# Designing a minibinder against an RloB-like protein

A tryptophan on a beta strand lies at the heart of this site, with helices and loops on either side. It belongs to an RloB-like protein from Lentzea, and the target sequence may be just one domain of that protein.

Target: MRPVVKVGSPAQLVRYAARVRENDRGGFDEYWCVVDVDEFDIHEAIAEAEAMGISLAVSNPCFEVWLILHFADCAAGISSPKAAAEKLRRHLPGYAKGTLDFALLAERVDKAVERAKALSPGNPSTDMWKLVEVVRKH

Starting binder, 69 residues: VEEVRRERPAAFLLGAFRRRRGRAVHLEIERVDEGGRRRRIFISIPASREDVLDYLLFLVEEAFRRRRR

Backbone model:
């Protein structure tokens, strides 16, 4: 049986942030990791983040849920990251990863936060609104 | 190491700092809260999701633009 090595996994990202915290002797007030649920070891990453005082911005199944919320409510289950991207393209026909049109997003951020807060835990959901509020100075 | 310009009065975002390290990219944000206290935020992002970083940088730049008004 071959071992599976996942570089950049949620748990590895959390461990990296924890090492930065240890090495920097509290140089930051908050430590965040951004993770998608559709990755391996999400449960391990959550447990380690809680143990180490690392905040998570979790998107279920993926970050595209947060982007969709800029344009519409998003309550129906999303089966895969591909399905999320297809749903997002209904609002952004040219969307591909790394091709965000920030002019279209700029005026919609407050509404995205509102819609994200209204979602129940599970699929779909996103904690990105928590990190966005930290970044936007509330 | 890329740095967003830092010229800030109190109670505002002081700057943001991105760098790539291994399989992650991260953003370091410094801001001053309403009480005048410095807050420094470290954000780690998988290298496969640099669009998250670009989105967060857009928010940082928007905060600077609103401050200059």
């Amino acid at each position: 049986m071959r071992p599976v090595v996942k570089v950049g996994s949620p748990a590895q990202l959390v461990r990296y942030a924890a090492r930065v915290r240890e090495n920097d002797r509290g140089g930051f007030d908050e430590y965040w990791c951004v993770v998608d649920v559709d990755e391996f070891d999400i449960h391990e990453a959550i447990a380690e983040a809680e143990a180490m005082g690392i905040s998570l911005a979790v998107s279920n199944p993926c970050f595209e849920v947060w982007l969709i919320l800029h344009f519409a409510d998003c309550a129906a289950g999303i089966s895969s990251p591909k399905a999320a991207a297809e749903k997002l393209r209904r609002h952004l026909p040219g969307y591909a990863k790394g091709t965000l049109d920030f002019a279209l997003l700029a005026e919609r951020v407050d509404k995205a936060v509102e819609r994200a807060k209204a979602l129940s835990p599970g699929n779909p959901s996103t904690d990105m609104w928590k990190l966005v509020e930290v970044v936007r100075k509330h | 190491v890329e740095e967003v310009r830092r010229e800030r009065p109190a109670a505002f975002l002081l700057g943001a700092f991105r760098r790539r390290r291994g399989r992650a990219v991260h953003l370091e944000i410094e801001r001053v809260d309403e009480g005048g206290r410095r807050r420094r935020i470290f954000i780690s992002i998988p290298a496969s999701r640099e669009d998250v970083l670009d989105y967060l940088l857009f928010l940082v730049e928007e905060a600077f633009r609103r401050r200059r008004r």

The binder's third strand pairs with the target strand carrying that tryptophan, Trp32, while the binder's helix rests against a largely hydrophobic surface around the target's Phe63 and Phe102. All structures and effects described here come from computation, not from experiment. Each trial edits the parent sequence, meaning the best design so far, and is compared with it.

1. The first trial puts glutamate in place of Arg39, a residue of the binder's third strand that touches the target's Asp29 and forms a salt bridge with its Glu30. The edit is predicted to strengthen binding. Glu39 pairs with the target's Lys137 instead, and the binder's Ala11 gains contact with the target's His138. One salt bridge replaces another, so the benefit may come from a better hold on the target's C-terminal tail. Glu39 joins the parent sequence.

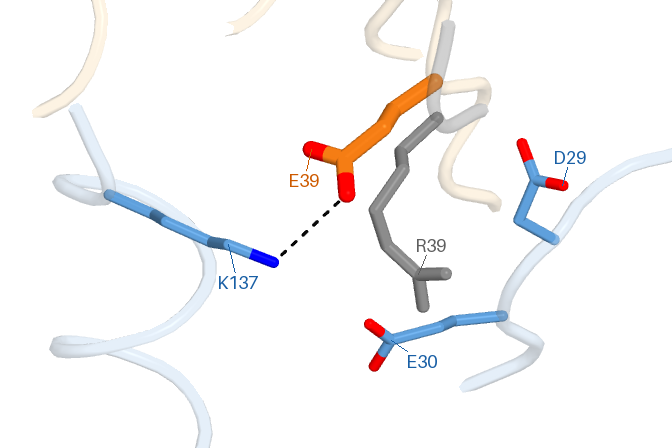
Glutamate in place of Arg39 near the target's Asp29, Glu30 and Lys137, with the old side chain gray, the new one orange and target residues blue. Each close-up shows one of several predicted models, with close polar atoms joined by dashes; the discussion ignores those that don't recur across predictions.

2. Alanine goes in place of Arg38 on the third strand, and histidine in place of Tyr55 on the helix. Arg38 only grazes the target's Asp29, whereas Tyr55 contacts the target's Phe63, Trp66, His70, Phe102 and Leu105, hydrogen bonding to Trp66 and His70. Predicted binding stays about the same. Ala38 remains peripheral, and His55 keeps both phenylalanines and the bond to Trp66, which may be enough. Neither edit is kept.

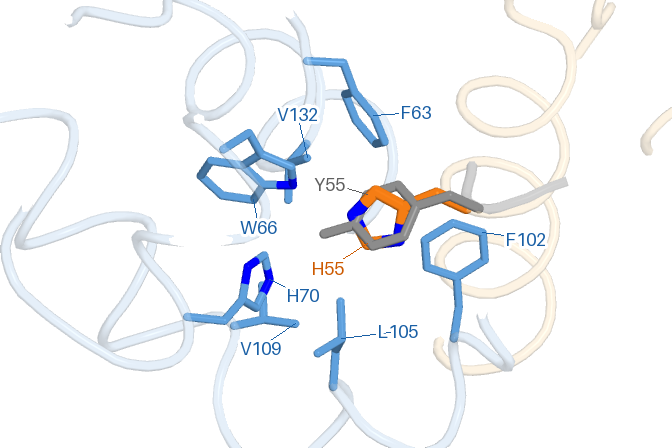
Histidine in place of Tyr55, with target residues including Phe63, Trp66, His70 and Phe102.

3. The binder's second strand receives valine in place of Ala24 and glutamate in place of His26. Ala24 hardly reaches the target's Leu13, and His26 hydrogen bonds to the target's Tyr16. Together the edits are predicted to boost binding. Val24 nestles against Leu13 and Tyr16, while Glu26 keeps the hydrogen bond and forms a salt bridge with the target's Arg25, as does the binder's Glu28. Fuller hydrophobic packing and complementary charge could each contribute, and the trial cannot separate them. Both edits are carried forward.

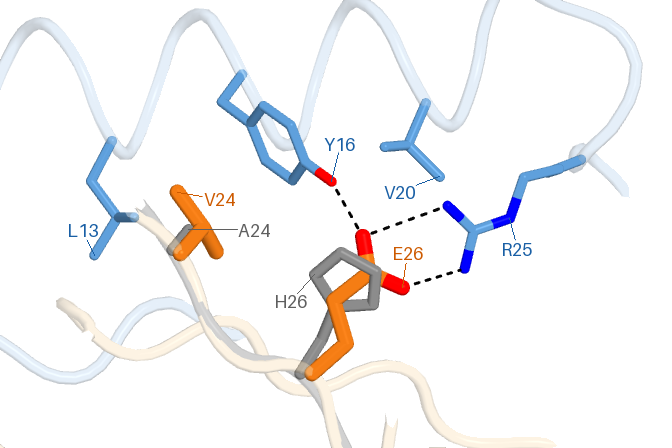
Valine in place of Ala24 and glutamate in place of His26, with the target's Leu13, Tyr16, Val20 and Arg25.

4. Next comes alanine in place of Ser44, on the third strand. The serine touches the target's Tyr16, bonds to the backbone of Trp32, and pairs its own backbone with Trp32 and Val34. No real change in binding is predicted. Ala44 contacts the target's Leu13 and preserves the strand pairing, which needs only main-chain atoms, so the hydroxyl appears dispensable. The parent sequence keeps serine.

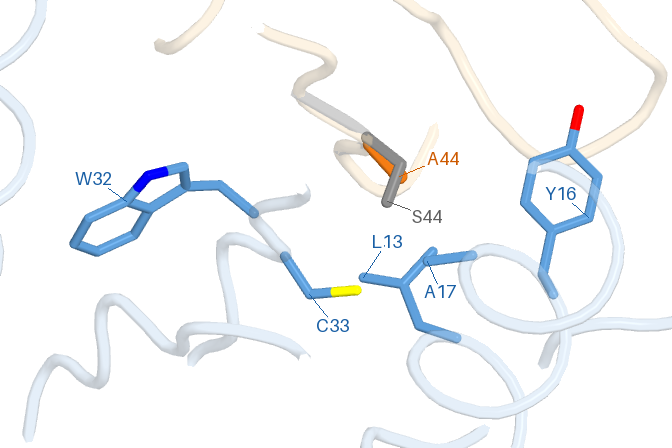
Alanine in place of Ser44, near the target's Leu13, Tyr16 and Trp32.

5. This trial combines aspartate in place of Arg19, on the first strand, with phenylalanine in place of Arg49, in the loop before the helix. Arg19 lies near the target's similarly charged Arg25. Arg49 forms salt bridges with the target's Asp36 and Glu64 and leans on Phe63 and Lys97. The pair is predicted to weaken binding. Asp19 touches the target's Tyr16, and Phe49 lies against its Val34, Val35 and Asp36. An uncharged ring cannot replace the salt bridges, a plausible cause, although Asp19 may share the responsibility. Both edits are dropped.

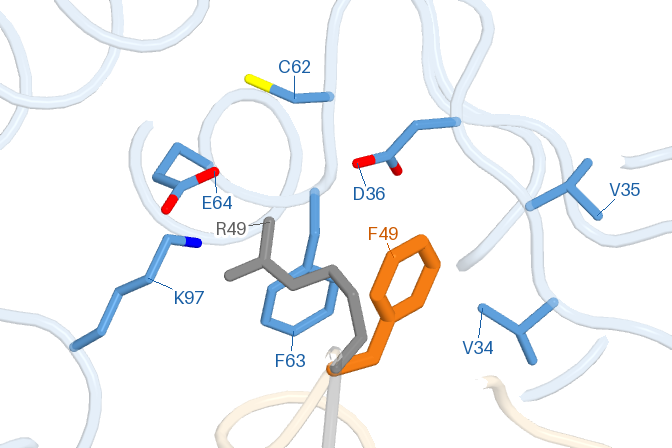
Phenylalanine in place of Arg49, with target residues including Val34, Asp36, Phe63 and Glu64.

6. With tyrosine in place of Phe42, the edit falls on a third-strand residue whose ring sits among the target's Ala17, Val20, Phe28 and Tyr31 and whose backbone pairs with Glu30 and Trp32. Binding is predicted to hold steady. Tyr42 makes the same contacts, suggesting that the pocket accommodates a hydroxyl without rewarding it. Phenylalanine stays.

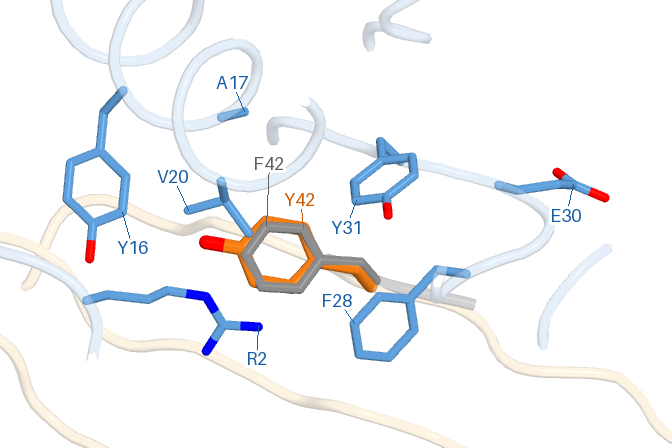
Tyrosine in place of Phe42, among target residues including Ala17, Val20, Phe28 and Tyr31.

7. Toward the end of the third strand, methionine goes in place of Pro46, which rests on the target's Leu13. The prediction is for much the same binding. The longer Met46 reaches the target's Gly8 and Ser9 instead, apparently trading one modest contact area for another. The edit is not retained.

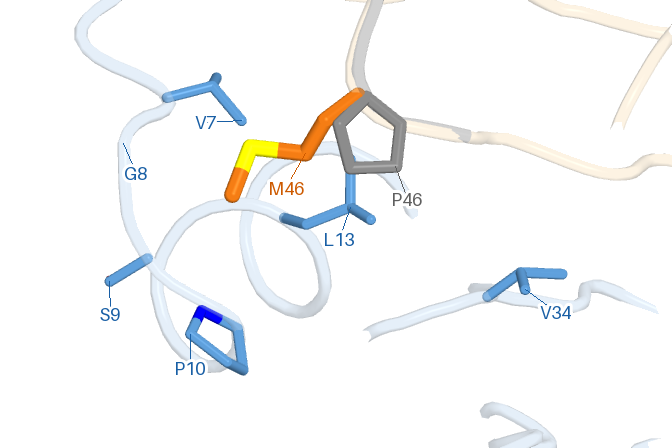
Methionine in place of Pro46, near the target's Gly8, Ser9 and Leu13.

8. Lysine is tried in place of Arg19, the first-strand residue close to the target's positive Arg25. This is predicted to have little effect on binding. Lys19 has no consistent contact with the target, which suggests that the nearby like charge costs little. The parent sequence is unchanged.

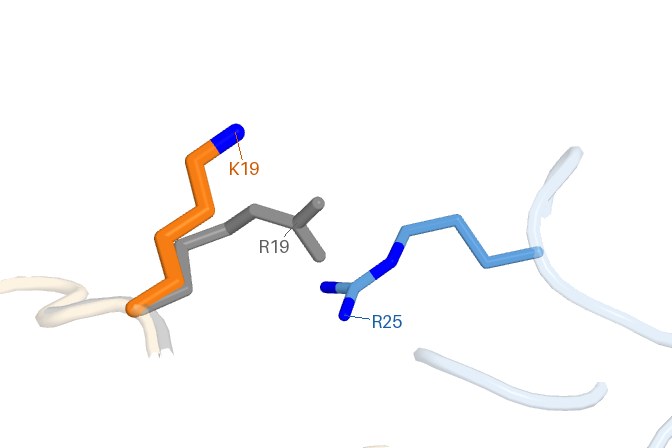
Lysine in place of Arg19, with the target's Arg25.

9. Two third-strand edits return together: tyrosine in place of Phe42 and alanine in place of Ser44. The old residues occupy the target's Phe28 pocket and touch its Tyr16, respectively, and both pair with its strand. The combination is predicted to neither strengthen nor weaken binding. Tyr42 keeps the pocket, Ala44 contacts the target's Leu13, and both backbones stay paired, much as in the separate trials. Neither edit is adopted.

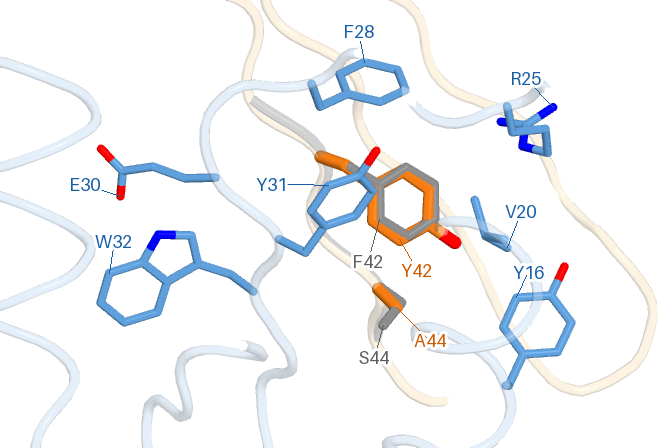
Tyrosine in place of Phe42 and alanine in place of Ser44, with target residues including Tyr16, Phe28 and Trp32.

10. Tyrosine in place of Phe42 now accompanies threonine in place of Ser48. Phe42 fills the pocket by the target's Phe28, and Ser48, in the loop after the third strand, makes a backbone hydrogen bond with the target's Lys97. Predicted binding is essentially level with the parent sequence. Tyr42 retains its contacts, while Thr48 only brushes Lys97, so that loop bond seems nonessential. Both edits are set aside.

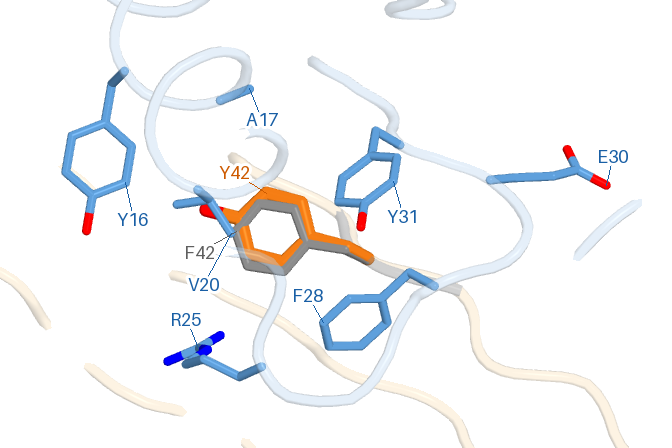
Tyrosine in place of Phe42, with target residues including Val20, Phe28 and Tyr31.

11. On the helix, leucine goes in place of Tyr55, whose ring lies among the target's Phe63, Phe102 and Leu105 and hydrogen bonds to Trp66 and His70. The edit is predicted to leave binding about where it was. Leu55 touches only the phenylalanines, while the binder's Leu56 gains the target's Val135 and its Arg67 bonds to the target's His138. Those gains may compensate, or the tyrosine's hydrogen bonds may simply add little. Tyrosine remains.

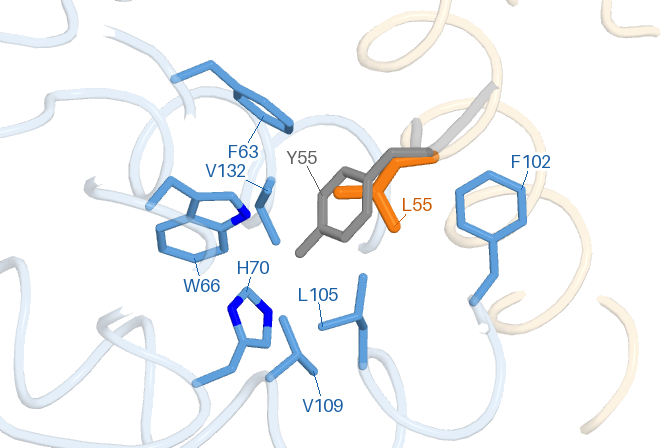
Leucine in place of Tyr55, with target residues including Phe63, Trp66, His70 and Phe102.

12. Here tyrosine in place of Phe42 is paired with valine in place of Ala63. The binder's Phe42 sits in the pocket lined by the target's Val20 and Phe28, and its helical Ala63 touches the target's Arg136. Little difference in binding is expected. Both new residues keep the same partners, so their extra bulk seems to find nothing further to grip. Neither is carried forward.

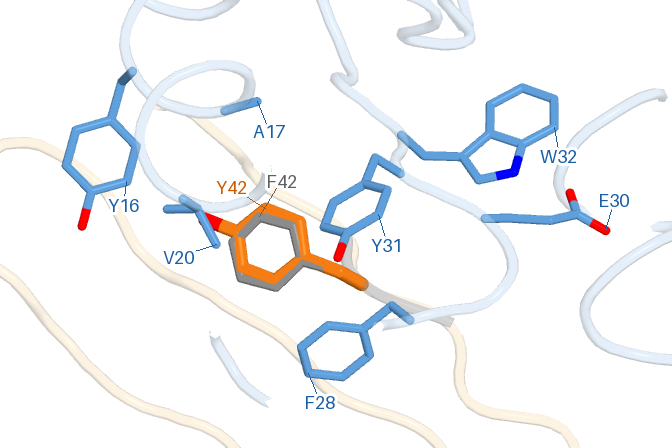
Tyrosine in place of Phe42, beside target residues including Ala17, Phe28 and Trp32.

13. Isoleucine goes in place of Val60, a helix residue resting against the target's Val135. Binding is predicted to be largely unaffected. Ile60 holds the same contact, as suits a similar branched side chain, although the binder's Ile29, Leu59 and Ala63 each lose a contact. The parent sequence retains valine.

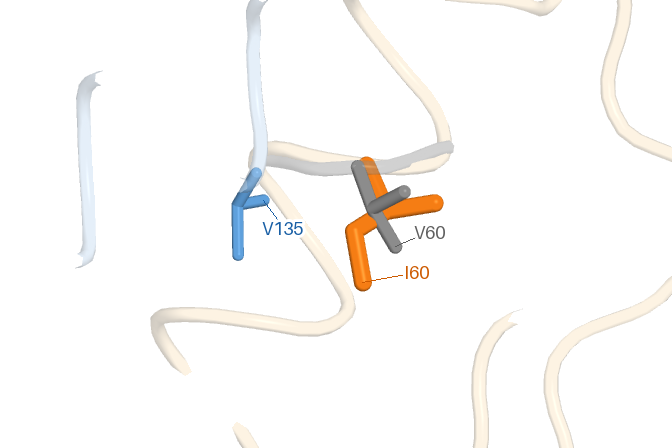
Isoleucine in place of Val60, beside the target's Val135.

14. This trial puts glutamine in place of Glu28 on the second strand and leucine in place of Val60 on the helix. Glu28 forms a salt bridge with the target's Arg25 and touches Phe28, while Val60 meets the target's Val135. The computed binding scarcely moves. Gln28 and Leu60 keep the packing, but both the binder's position 28 and its Glu26 lose their salt bridges to Arg25. Those charge pairs may be worth little, as is common near solvent. Neither edit is kept.

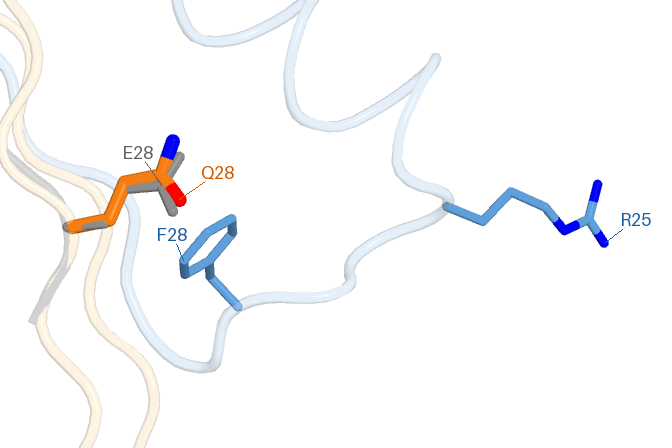
Glutamine in place of Glu28, with the target's Arg25 and Phe28.

15. The second strand takes alanine in place of Val24, a reversion, and glutamine in place of Arg31. Val24 contacts the target's Leu13 and Tyr16, while Arg31 hydrogen bonds to the backbone of the target's Val134 and Val135 and lies along Lys137. These edits are predicted to diminish binding. Ala24 scarcely reaches Leu13, Gln31 bonds only to Val134, and the binder's contact with the target's His138 through Ala11 disappears, along with its salt bridges to Arg25. Poorer packing, a looser hold on the target's C-terminal end, or both could be responsible. Val24 and Arg31 stay.

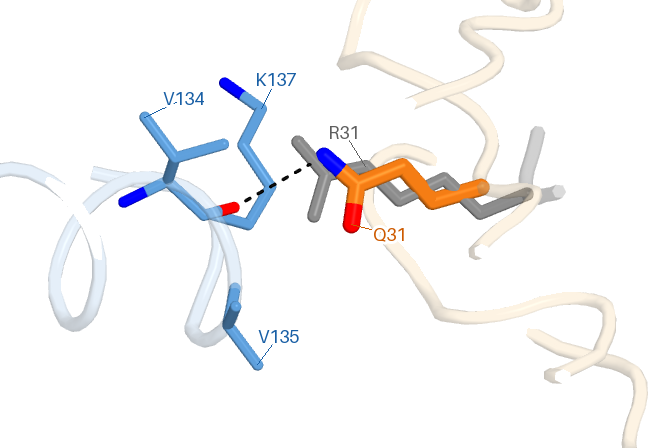
Glutamine in place of Arg31, with the target's Val134, Val135 and Lys137.

16. Methionine goes in place of Glu28 on the second strand, and tryptophan in place of Phe64 on the helix. Glu28 engages the target's Arg25 and Phe28, and Phe64 touches the target's His138. Predicted binding comes out comparable to the parent sequence. Met28 keeps Phe28 without the salt bridge, and Trp64 finds no lasting partner, suggesting that neither lost interaction is essential. The edits go no further.

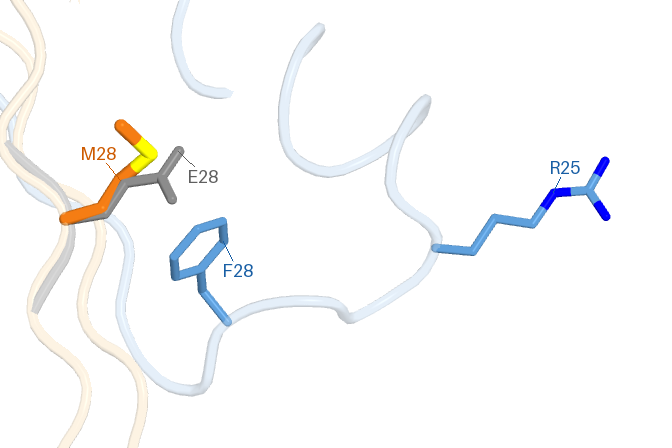
Methionine in place of Glu28, with the target's Arg25 and Phe28.

17. Tyrosine in place of Ile43, on the third strand, comes with isoleucine in place of Leu56, on the helix. Both old residues touch the target's Leu131, and Ile43 also rests on its Trp32. The pair is predicted to make no clear difference to binding. The replacements keep the same partners, so this hydrophobic patch appears to accept different shapes. The parent sequence stands.

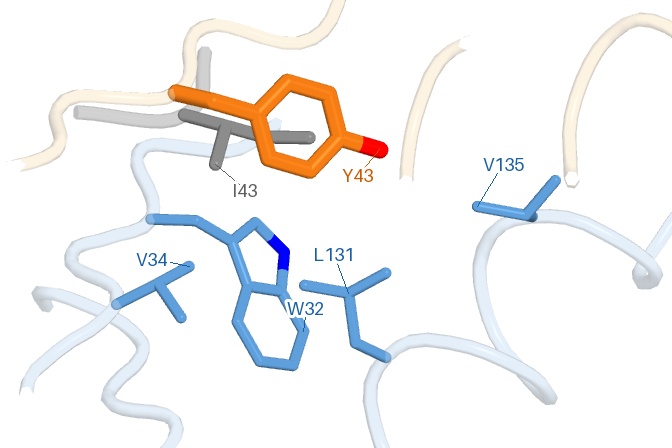
Tyrosine in place of Ile43, with the target's Trp32, Val34, Leu131 and Val135.

18. The helix receives valine in place of Tyr55 and tryptophan in place of Phe58. Tyr55 spans the target's Phe63, Trp66, His70, Phe102 and Leu105, and Phe58 covers its Phe102, Ala103 and Ala106. Binding is predicted to remain similar. Val55 touches only Phe63, while Trp58 spreads over Phe102, Leu105, Ala106 and Val109. The larger ring may make up for the smaller neighbor, though neither edit is tested alone. They are not adopted.

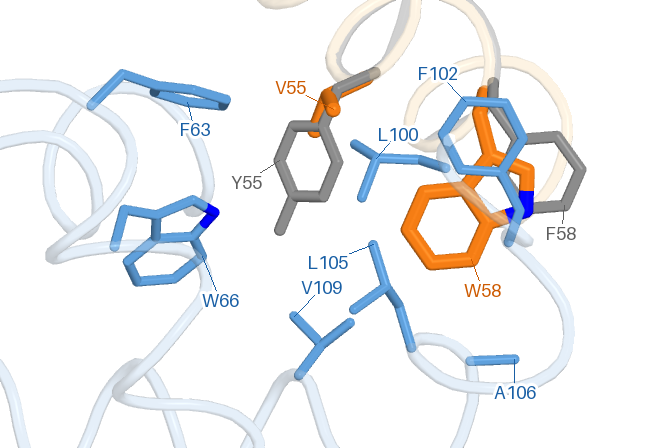
Valine in place of Tyr55 and tryptophan in place of Phe58, with target residues including Phe63, Phe102, Leu105 and Val109.

The best design overall is the one from trial 3, with valine in place of Ala24, glutamate in place of His26 and glutamate in place of Arg39. Its interface is confidently modelled, and it is predicted to bind more strongly than the starting binder.

Final binder: VEEVRRERPAAFLLGAFRRRRGRVVELEIERVDEGGRRERIFISIPASREDVLDYLLFLVEEAFRRRRR

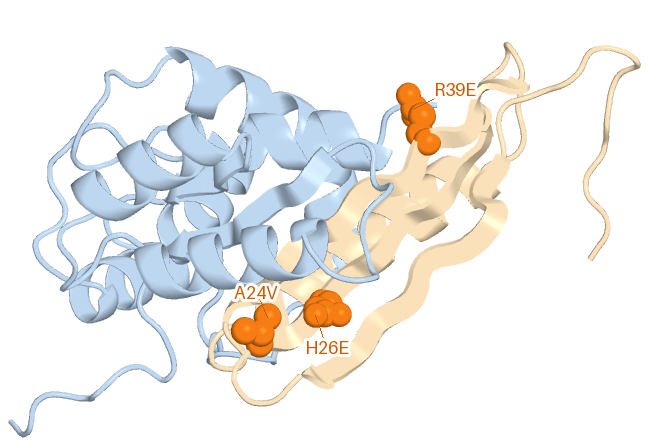
The whole final complex, with the target pale blue, the binder pale orange and side chains that differ from the start as orange spheres.

## What the predictions favor

The modelled interface rests on strand pairing through binder positions 40, 42 and 44, and on hydrophobic side chains around it. Position 42 accepts phenylalanine or tyrosine in the pocket by the target's Phe28, position 43 covers the target's Trp32, and position 44 works with serine or alanine. Helix positions 52, 55, 56, 58, 59 and 60 cover the surface from the target's Phe63 and Phe102 to its Val135. Swaps among these were tolerated without predicted gain, even for the well-connected Tyr55.

The improvements come at the flanks. The predictions favor glutamate at binder position 39, near the target's Lys137, and valine at 24 together with glutamate at 26, against the target's Leu13, Tyr16 and Arg25. The binder's salt bridges to Arg25 themselves appear expendable.

It is prudent to keep the binder's Arg49 facing the target's acidic Asp36 and Glu64, and its Arg31 reaching the backbone of the target's Val134 and Val135. Avoid phenylalanine at 49 with aspartate at 19, and alanine at 24 with glutamine at 31. Both combinations are predicted to weaken binding, although in neither is the responsible edit isolated.